Mutations in an antibody Fv modelled against a DUF4224 domain-containing protein

The target was a DUF4224 domain-containing protein with this sequence: MNFTITEAEVIRLTGYSRQQLRRLRQGFAQNKGGKEYVADPVLRQGIDWQRYGRAVLYNDCVIGLLMIRKDGA

The starting Fv, with its heavy chain (HC) and light chain (LC) each numbered sequentially, was: VH: QVQLVQSGAEVKKPGSSVKVSCKASGDNFDNRFISWVRQAPGQGLEWMGGILAYHNPTNYAPKFQDTVTITADKSTNTVYMEMRSLRSEDTAVYYCASLLVTATGPPRLDPWGQGTLVTVSS VL: QSALTQPASVSGSPGQSITISCTGTSSDVGRLEYVSWYQQHPGKAPKLMIFDVSERPSGVSNRFSGSKSGNTASLTISGLQVEDEADYYCSSIRRRGLRIVFGGGTKLTVL

A model of the two together, with the target as the first chain:
Amino acid sequence: MNFTITEAEVIRLTGYSRQQLRRLRQGFAQNKGGKEYVADPVLRQGIDWQRYGRAVLYNDCVIGLLMIRKDGA
Amino acid sequence: QVQLVQSGAEVKKPGSSVKVSCKASGDNFDNRFISWVRQAPGQGLEWMGGILAYHNPTNYAPKFQDTVTITADKSTNTVYMEMRSLRSEDTAVYYCASLLVTATGPPRLDPWGQGTLVTVSS
Amino acid sequence: QSALTQPASVSGSPGQSITISCTGTSSDVGRLEYVSWYQQHPGKAPKLMIFDVSERPSGVSNRFSGSKSGNTASLTISGLQVEDEADYYCSSIRRRGLRIVFGGGTKLTVL
Repeated sequence: MNFTITEAEVIRLTGYSRQQLRRLRQGFAQNKGGKEYVADPVLRQGIDWQRYGRAVLYNDCVIGLLMIRKDGA
Repeated sequence: QVQLVQSGAEVKKPGSSVKVSCKASGDNFDNRFISWVRQAPGQGLEWMGGILAYHNPTNYAPKFQDTVTITADKSTNTVYMEMRSLRSEDTAVYYCASLLVTATGPPRLDPWGQGTLVTVSS
Repeated sequence: QSALTQPASVSGSPGQSITISCTGTSSDVGRLEYVSWYQQHPGKAPKLMIFDVSERPSGVSNRFSGSKSGNTASLTISGLQVEDEADYYCSSIRRRGLRIVFGGGTKLTVL
């Protein structure tokens, strides 16, 4: 797998924030009205992204995936 | 280098469906947003929608959103466009075209398939 | 219905230069981003002549050039030749949603 794109590049190319990308990698949970709402990760480690030390690198294919998801924003 | 080869011409009756295929040969299928563009006789080019083989997200022009379904089969590097509830005004040449989506180059819609004539008549 | 406006036709004589315009709108749908130009001869698929406003694919003559100023893109064909007679379409590729919009097309006649 080719993990060659930096998170800064992904942000620059797609307009996603660092926090949005983190949520796509890790998922998140929130409570509303006493009920927990959970979002599963959208991006899969080892497929869409990988950690190399402190850096997160992305598969080149992620750029198109993220561009499509921003339609209608 | 990629090439797009489409299925053959179709003759259909109003109210039926058609499914046109677009087979991509070459590399980087996952990075390609395969778009569908139609051209009615004597008319201009009209974008219908497309699919990215990576996770299969789609986007459609609003005009086609209710009648067109675009899918991909990664095992054969083939994209399909299915149009339902055909009308005579859907008679057109249907092209697939590839947009390579990477971080390193400007997007370009190239190459194009050879086109598929779909004729809808009673 | 096209968000990109092109003249219906233009004409020129062999050896002259001609320019085809493509005007978008201020709306999201009509905004010019990655502008491309296509040549289409009768019965043939469109051929990419210019992408990203001014870039030529390999194999496209340097007689074809593209530019953009504000919300208007232009295709210029210098040294006009009879085989340049065709329909020409501009397009904008929108990064948001990967939407593609085409102009209405311009018929070029070489007299």

All structures and binding outcomes described here were predicted by computation, and none was measured.

The first mutant, LC G97E, scored far below the starting design. In the CDR-L3 loop, LC Gly97 had formed a main-chain hydrogen bond with target Met67. With glutamate there, the Fv could not be placed reliably on the target. The loop may have needed glycine's small size or backbone freedom for this close approach.

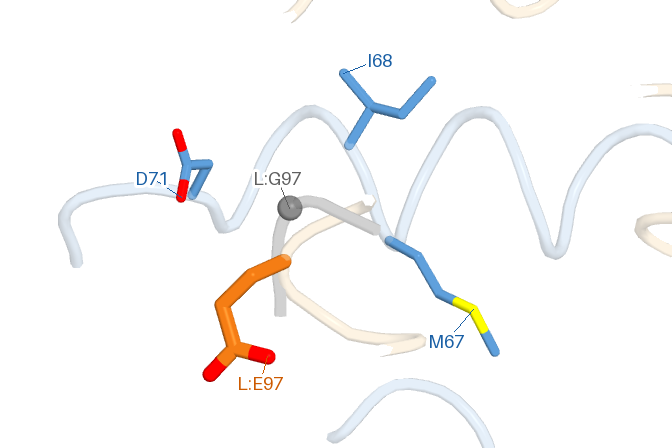
LC G97E is overlaid on the earlier pose near target Met67, Ile68 and Asp71, with the old side chain in gray, the new one in orange and target residues in blue. These views use one predicted model apiece and draw its polar contacts as dashes; a bond that most other predictions lack is treated as absent in the text.

LC G97L was also strongly disfavored by the calculation, and again no dependable binding mode emerged. Leucine is uncharged, so glutamate's charge alone was unlikely to explain the difficulty at this position.

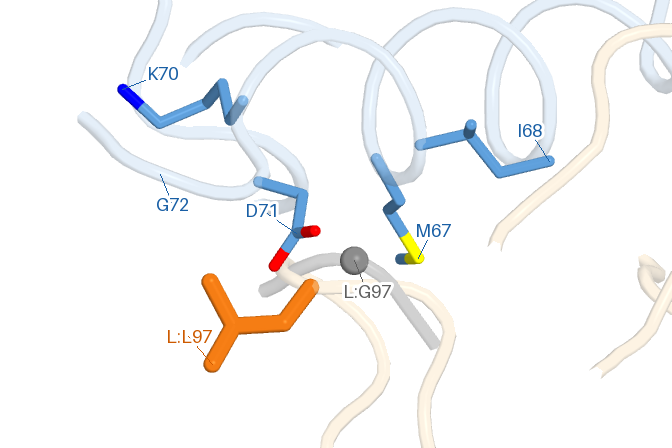
LC G97L is overlaid on the earlier pose near target Met67, Ile68, Lys70, Asp71 and Gly72.

Predicted affinity fell sharply when HC L52R was combined with LC R99V. HC Leu52 in CDR-H2 had rested against Gly64, Leu65 and Ile68 on a target helix, while LC Arg99 in CDR-L3 had formed a salt bridge with target Asp71. The mutant's position on the target was uncertain. Putting a charge on a nonpolar patch and removing an ion pair could each have been costly, but their effects were not separated.

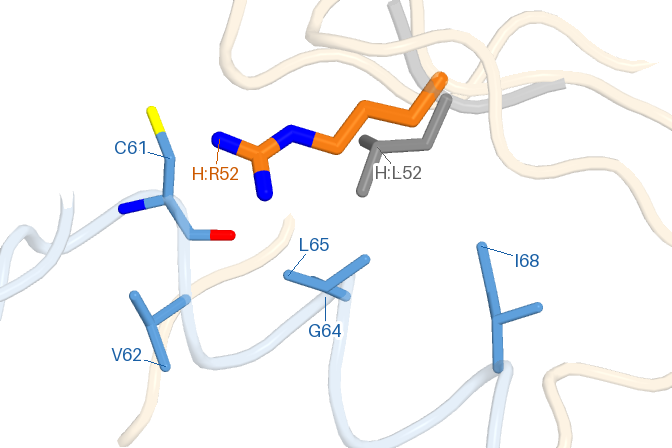
HC L52R is overlaid on the earlier pose near target Cys61, Val62, Gly64, Leu65 and Ile68.

HC V101Q, in CDR-H3, scored about level with the starting design, which was retained. Valine had touched target Ile63 and Gly64, whereas the longer, polar glutamine kept only Gly64. Other contacts also lapsed, including the hydrogen bond from the HC Ala103 backbone to target Asp60. The contacts did not explain why these losses were tolerated.

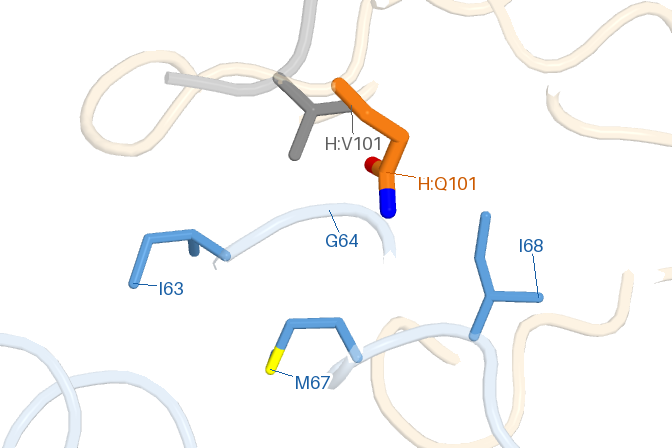
HC V101Q is shown with target Ile63, Gly64, Met67 and Ile68.

At the next CDR-H3 position, HC T102R was predicted to impair binding. Threonine had only grazed target Asp60, and arginine formed a salt bridge with it. LC Arg95 also gained contacts with target Arg12 and Thr14. However, HC Tyr54 lost its hydrogen bond and packing with target Asp48, along with its contact with Val62, and these losses may have outweighed the gains.

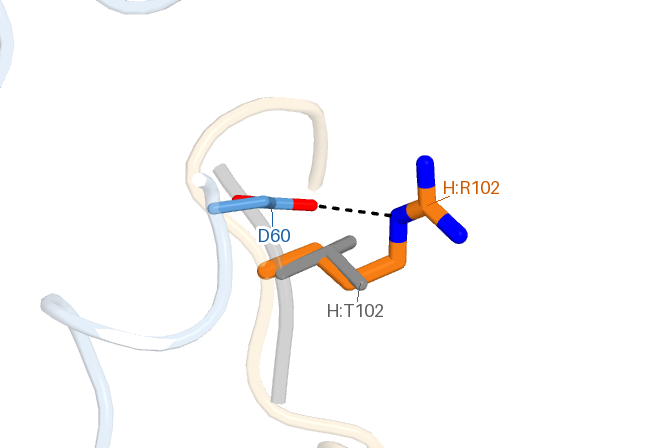
HC T102R is shown with target Asp60.

The double mutant HC N31L with HC G105S scored above the starting design and became the working design. In CDR-H1, asparagine had lain against target Cys61; leucine kept that contact and also reached Asp60. A nonpolar side chain plausibly suited the cysteine better. HC position 105 in CDR-H3 made no consistent target contact as either residue, though serine might have stiffened the loop. Neither mutation could be credited individually.

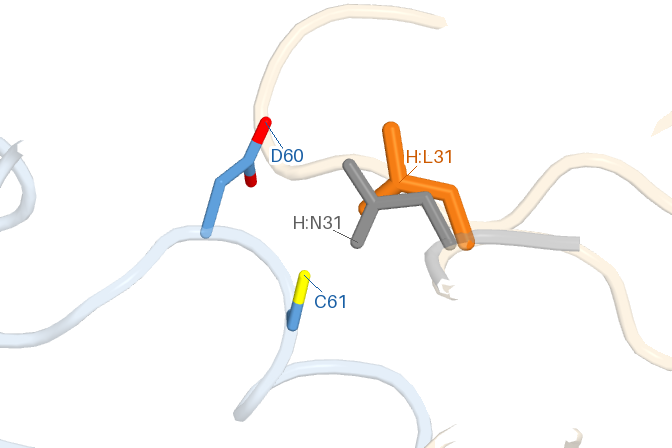
HC N31L is shown with target Asp60 and Cys61.

HC T58W was predicted to impair binding severely and was not kept. The CDR-H2 threonine had only brushed target Ile68, and with tryptophan the complex could not be modelled with confidence. The large ring may have crowded the interface or distorted the loop.

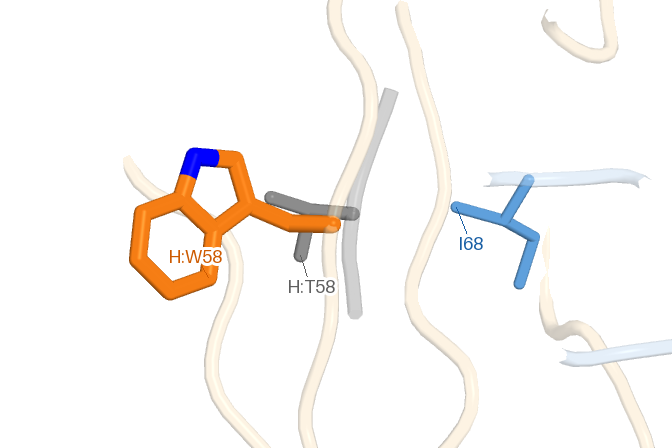
HC T58W is shown with target Ile68.

LC G97Y scored far below the working design. Tyrosine preserved glycine's main-chain hydrogen bond to target Met67 and added contacts with Arg69 and Lys70, while LC Leu98 gained a backbone bond to Met67. Meanwhile, LC Arg95 lost its packing with target Met67, and LC Arg96 with Lys70. Acidic, aliphatic and aromatic replacements had all been disfavored, suggesting that the fit of this loop depended on glycine.

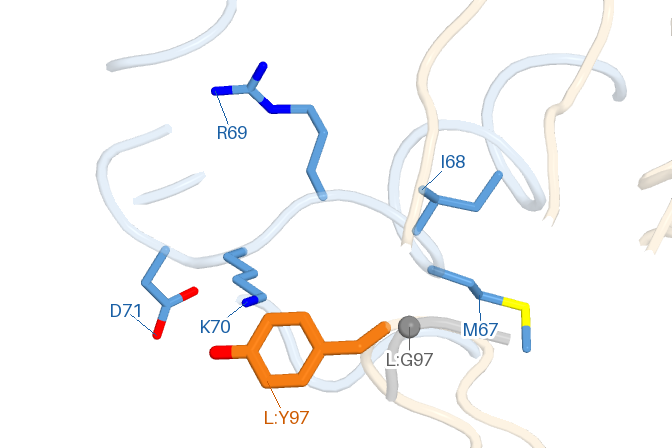
LC G97Y is shown with target Met67, Ile68, Arg69, Lys70 and Asp71.

Predicted affinity rose with HC H55R, which was added to the working design. The CDR-H2 histidine had hydrogen-bonded to target Asp48 and touched Leu65. Arginine kept the Leu65 contact, formed a salt bridge with Asp48, hydrogen-bonded to the backbone of target Val42 and lay against Arg44. Its reach and charge apparently suited this target loop well enough to offset the like charge of Arg44 and some packing lost elsewhere.

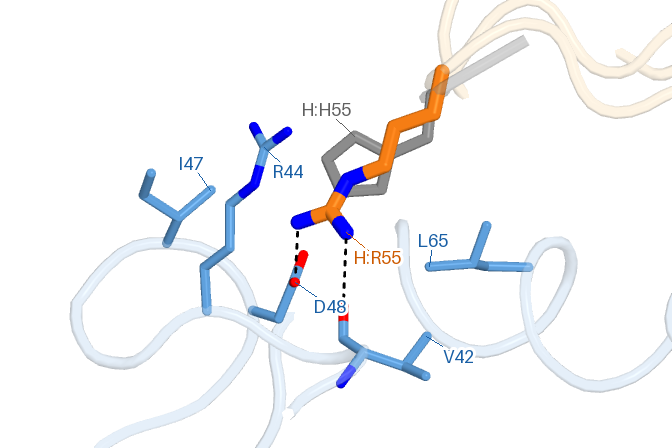
HC H55R is shown with target Val42, Arg44, Ile47, Asp48 and Leu65.

Combining HC N59V with HC A103G left predicted affinity essentially unchanged, and neither was carried forward. In the working design, HC Asn59 in CDR-H2 had hydrogen-bonded to target Lys70, whereas valine made no lasting contact. At HC position 103, glycine kept the backbone hydrogen bond to target Asp60 but lost alanine's packing with Ile5 and Ile63. Contacts gained between HC Leu52 and target Ile68, and between LC Arg99 and target Asp71, may have compensated.

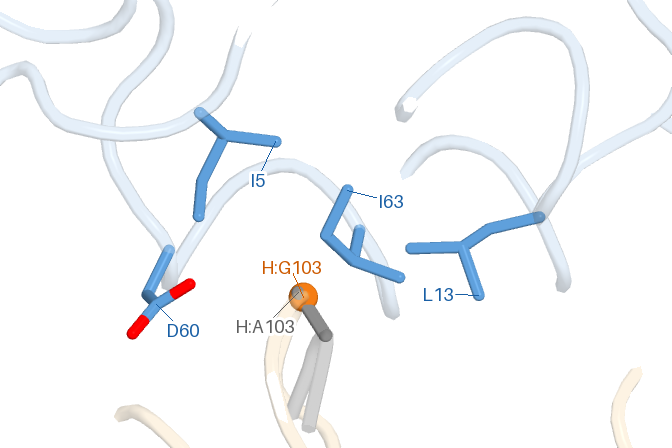
HC A103G is shown with target Ile5, Leu13, Asp60 and Ile63.

The calculation was largely indifferent to HC Y54E in CDR-H2, so tyrosine stayed. Glutamate still touched target Cys61 and Leu65 but lost tyrosine's hydrogen bond and packing with Asp48, as might be expected between acids. HC Arg55 also lost its bond to the target Val42 backbone. Neither hydrogen bond appeared essential in this background.

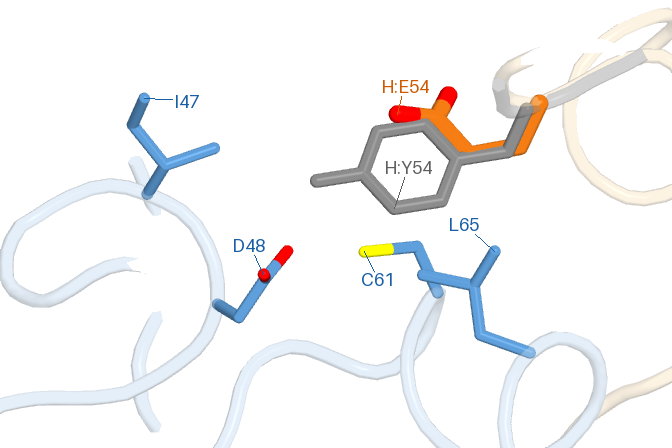
HC Y54E is shown with target Ile47, Asp48, Cys61 and Leu65.

HC L31H together with HC A103W scored below the working design. Leucine had contacted only target Cys61 in that model, and histidine added packing and a hydrogen bond with Asp60. Tryptophan kept alanine's contact with target Ile5 but lost Ile63 and the backbone bond to Asp60. Its bulk may have displaced CDR-H3, although the histidine could also have contributed to the decline.

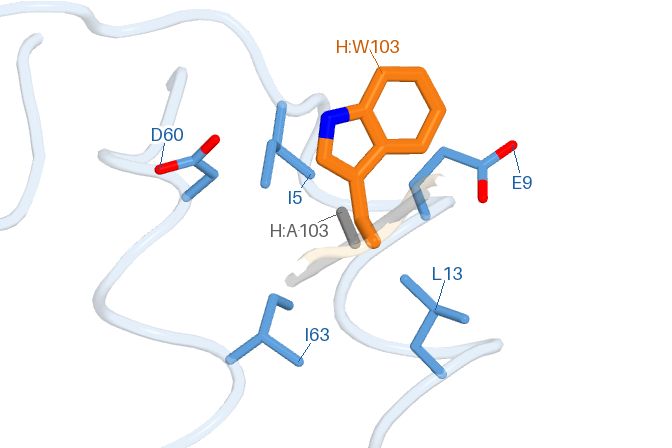
HC A103W is shown with target Ile5, Glu9, Leu13, Asp60 and Ile63.

LC R31K was predicted to improve binding and joined the working design. This CDR-L1 substitution preserved the positive charge, and neither residue made sustained contact with the target, so the contacts offered no explanation.

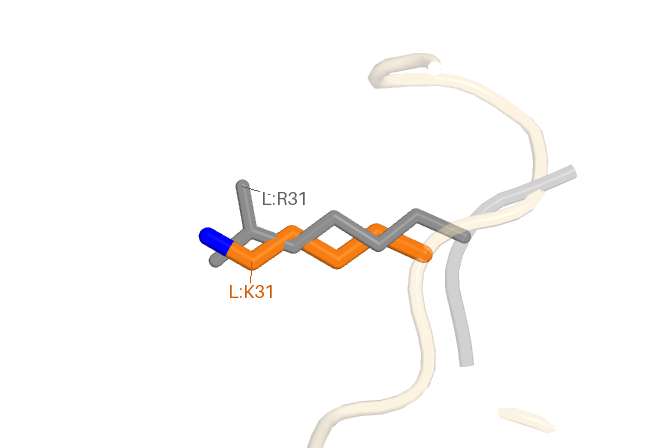
LC R31K is shown with no target residue close enough to be drawn.

Predicted affinity fell with HC R55A. Alanine lost arginine's interactions with target Val42, Arg44 and Asp48 and only skimmed Leu65. HC Ala103 also lost contact with target Ile63. A new hydrogen bond from HC Tyr54 to the target Ile47 backbone apparently did not make up the difference.

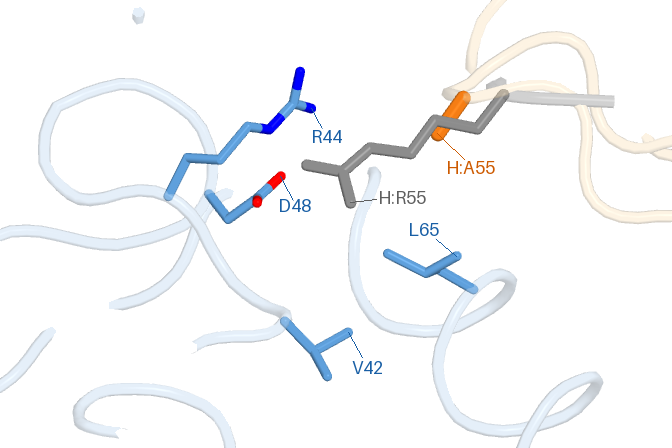
HC R55A is shown with target Val42, Arg44, Asp48 and Leu65.

HC R55G was likewise disfavored by the calculation. Glycine retained none of arginine's target contacts, and HC Ala103 again lost target Ile63. With histidine, alanine and glycine all scoring below arginine, this position appeared to reward length and positive charge.

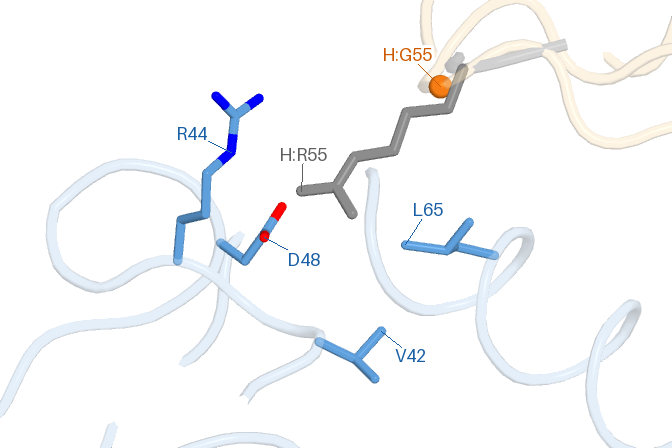
HC R55G is shown with target Val42, Arg44, Asp48 and Leu65.

The best design carried HC N31L, HC H55R, HC G105S and LC R31K. It scored far above the starting design, and its interface was predicted with moderate confidence. Its sequence was: VH: QVQLVQSGAEVKKPGSSVKVSCKASGDNFDLRFISWVRQAPGQGLEWMGGILAYRNPTNYAPKFQDTVTITADKSTNTVYMEMRSLRSEDTAVYYCASLLVTATSPPRLDPWGQGTLVTVSS VL: QSALTQPASVSGSPGQSITISCTGTSSDVGKLEYVSWYQQHPGKAPKLMIFDVSERPSGVSNRFSGSKSGNTASLTISGLQVEDEADYYCSSIRRRGLRIVFGGGTKLTVL

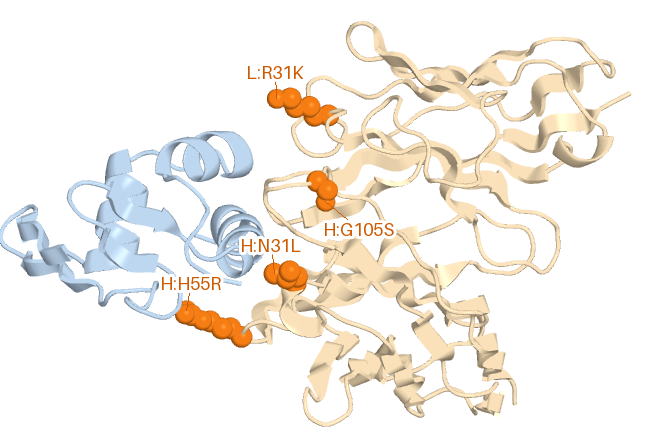
The final complex is shown with the target in pale blue, the Fv in pale orange and the side chains that differ from the start as orange spheres.

Overall, the predictions favored nonpolar coverage of the target helix from Asp60 to Asp71. HC Leu31 and Tyr54 met target Cys61, HC Leu52 covered Gly64, Leu65 and Ile68, HC Phe33 and Pro57 met Ile68, HC Val101 met Ile63 and Gly64, and LC Leu98 lay against Met67 and Ile68. Around this patch, HC Arg55 paired with target Asp48 and LC Arg99 with Asp71, while the backbones of HC Ala103 and LC Gly97 bonded to target Asp60 and Met67, respectively.

The clearest predicted preferences were for a long, basic side chain at HC 55 and glycine at LC 97. A small residue at HC 103 also appeared suitable, though it was varied only in double mutants, and HC 54 and 101 tolerated the polar replacements tried. The predictions argued against shortening HC Arg55, placing tryptophan at HC 58, introducing arginine at HC 102 despite its salt bridge, and charging HC 52 while removing LC Arg99.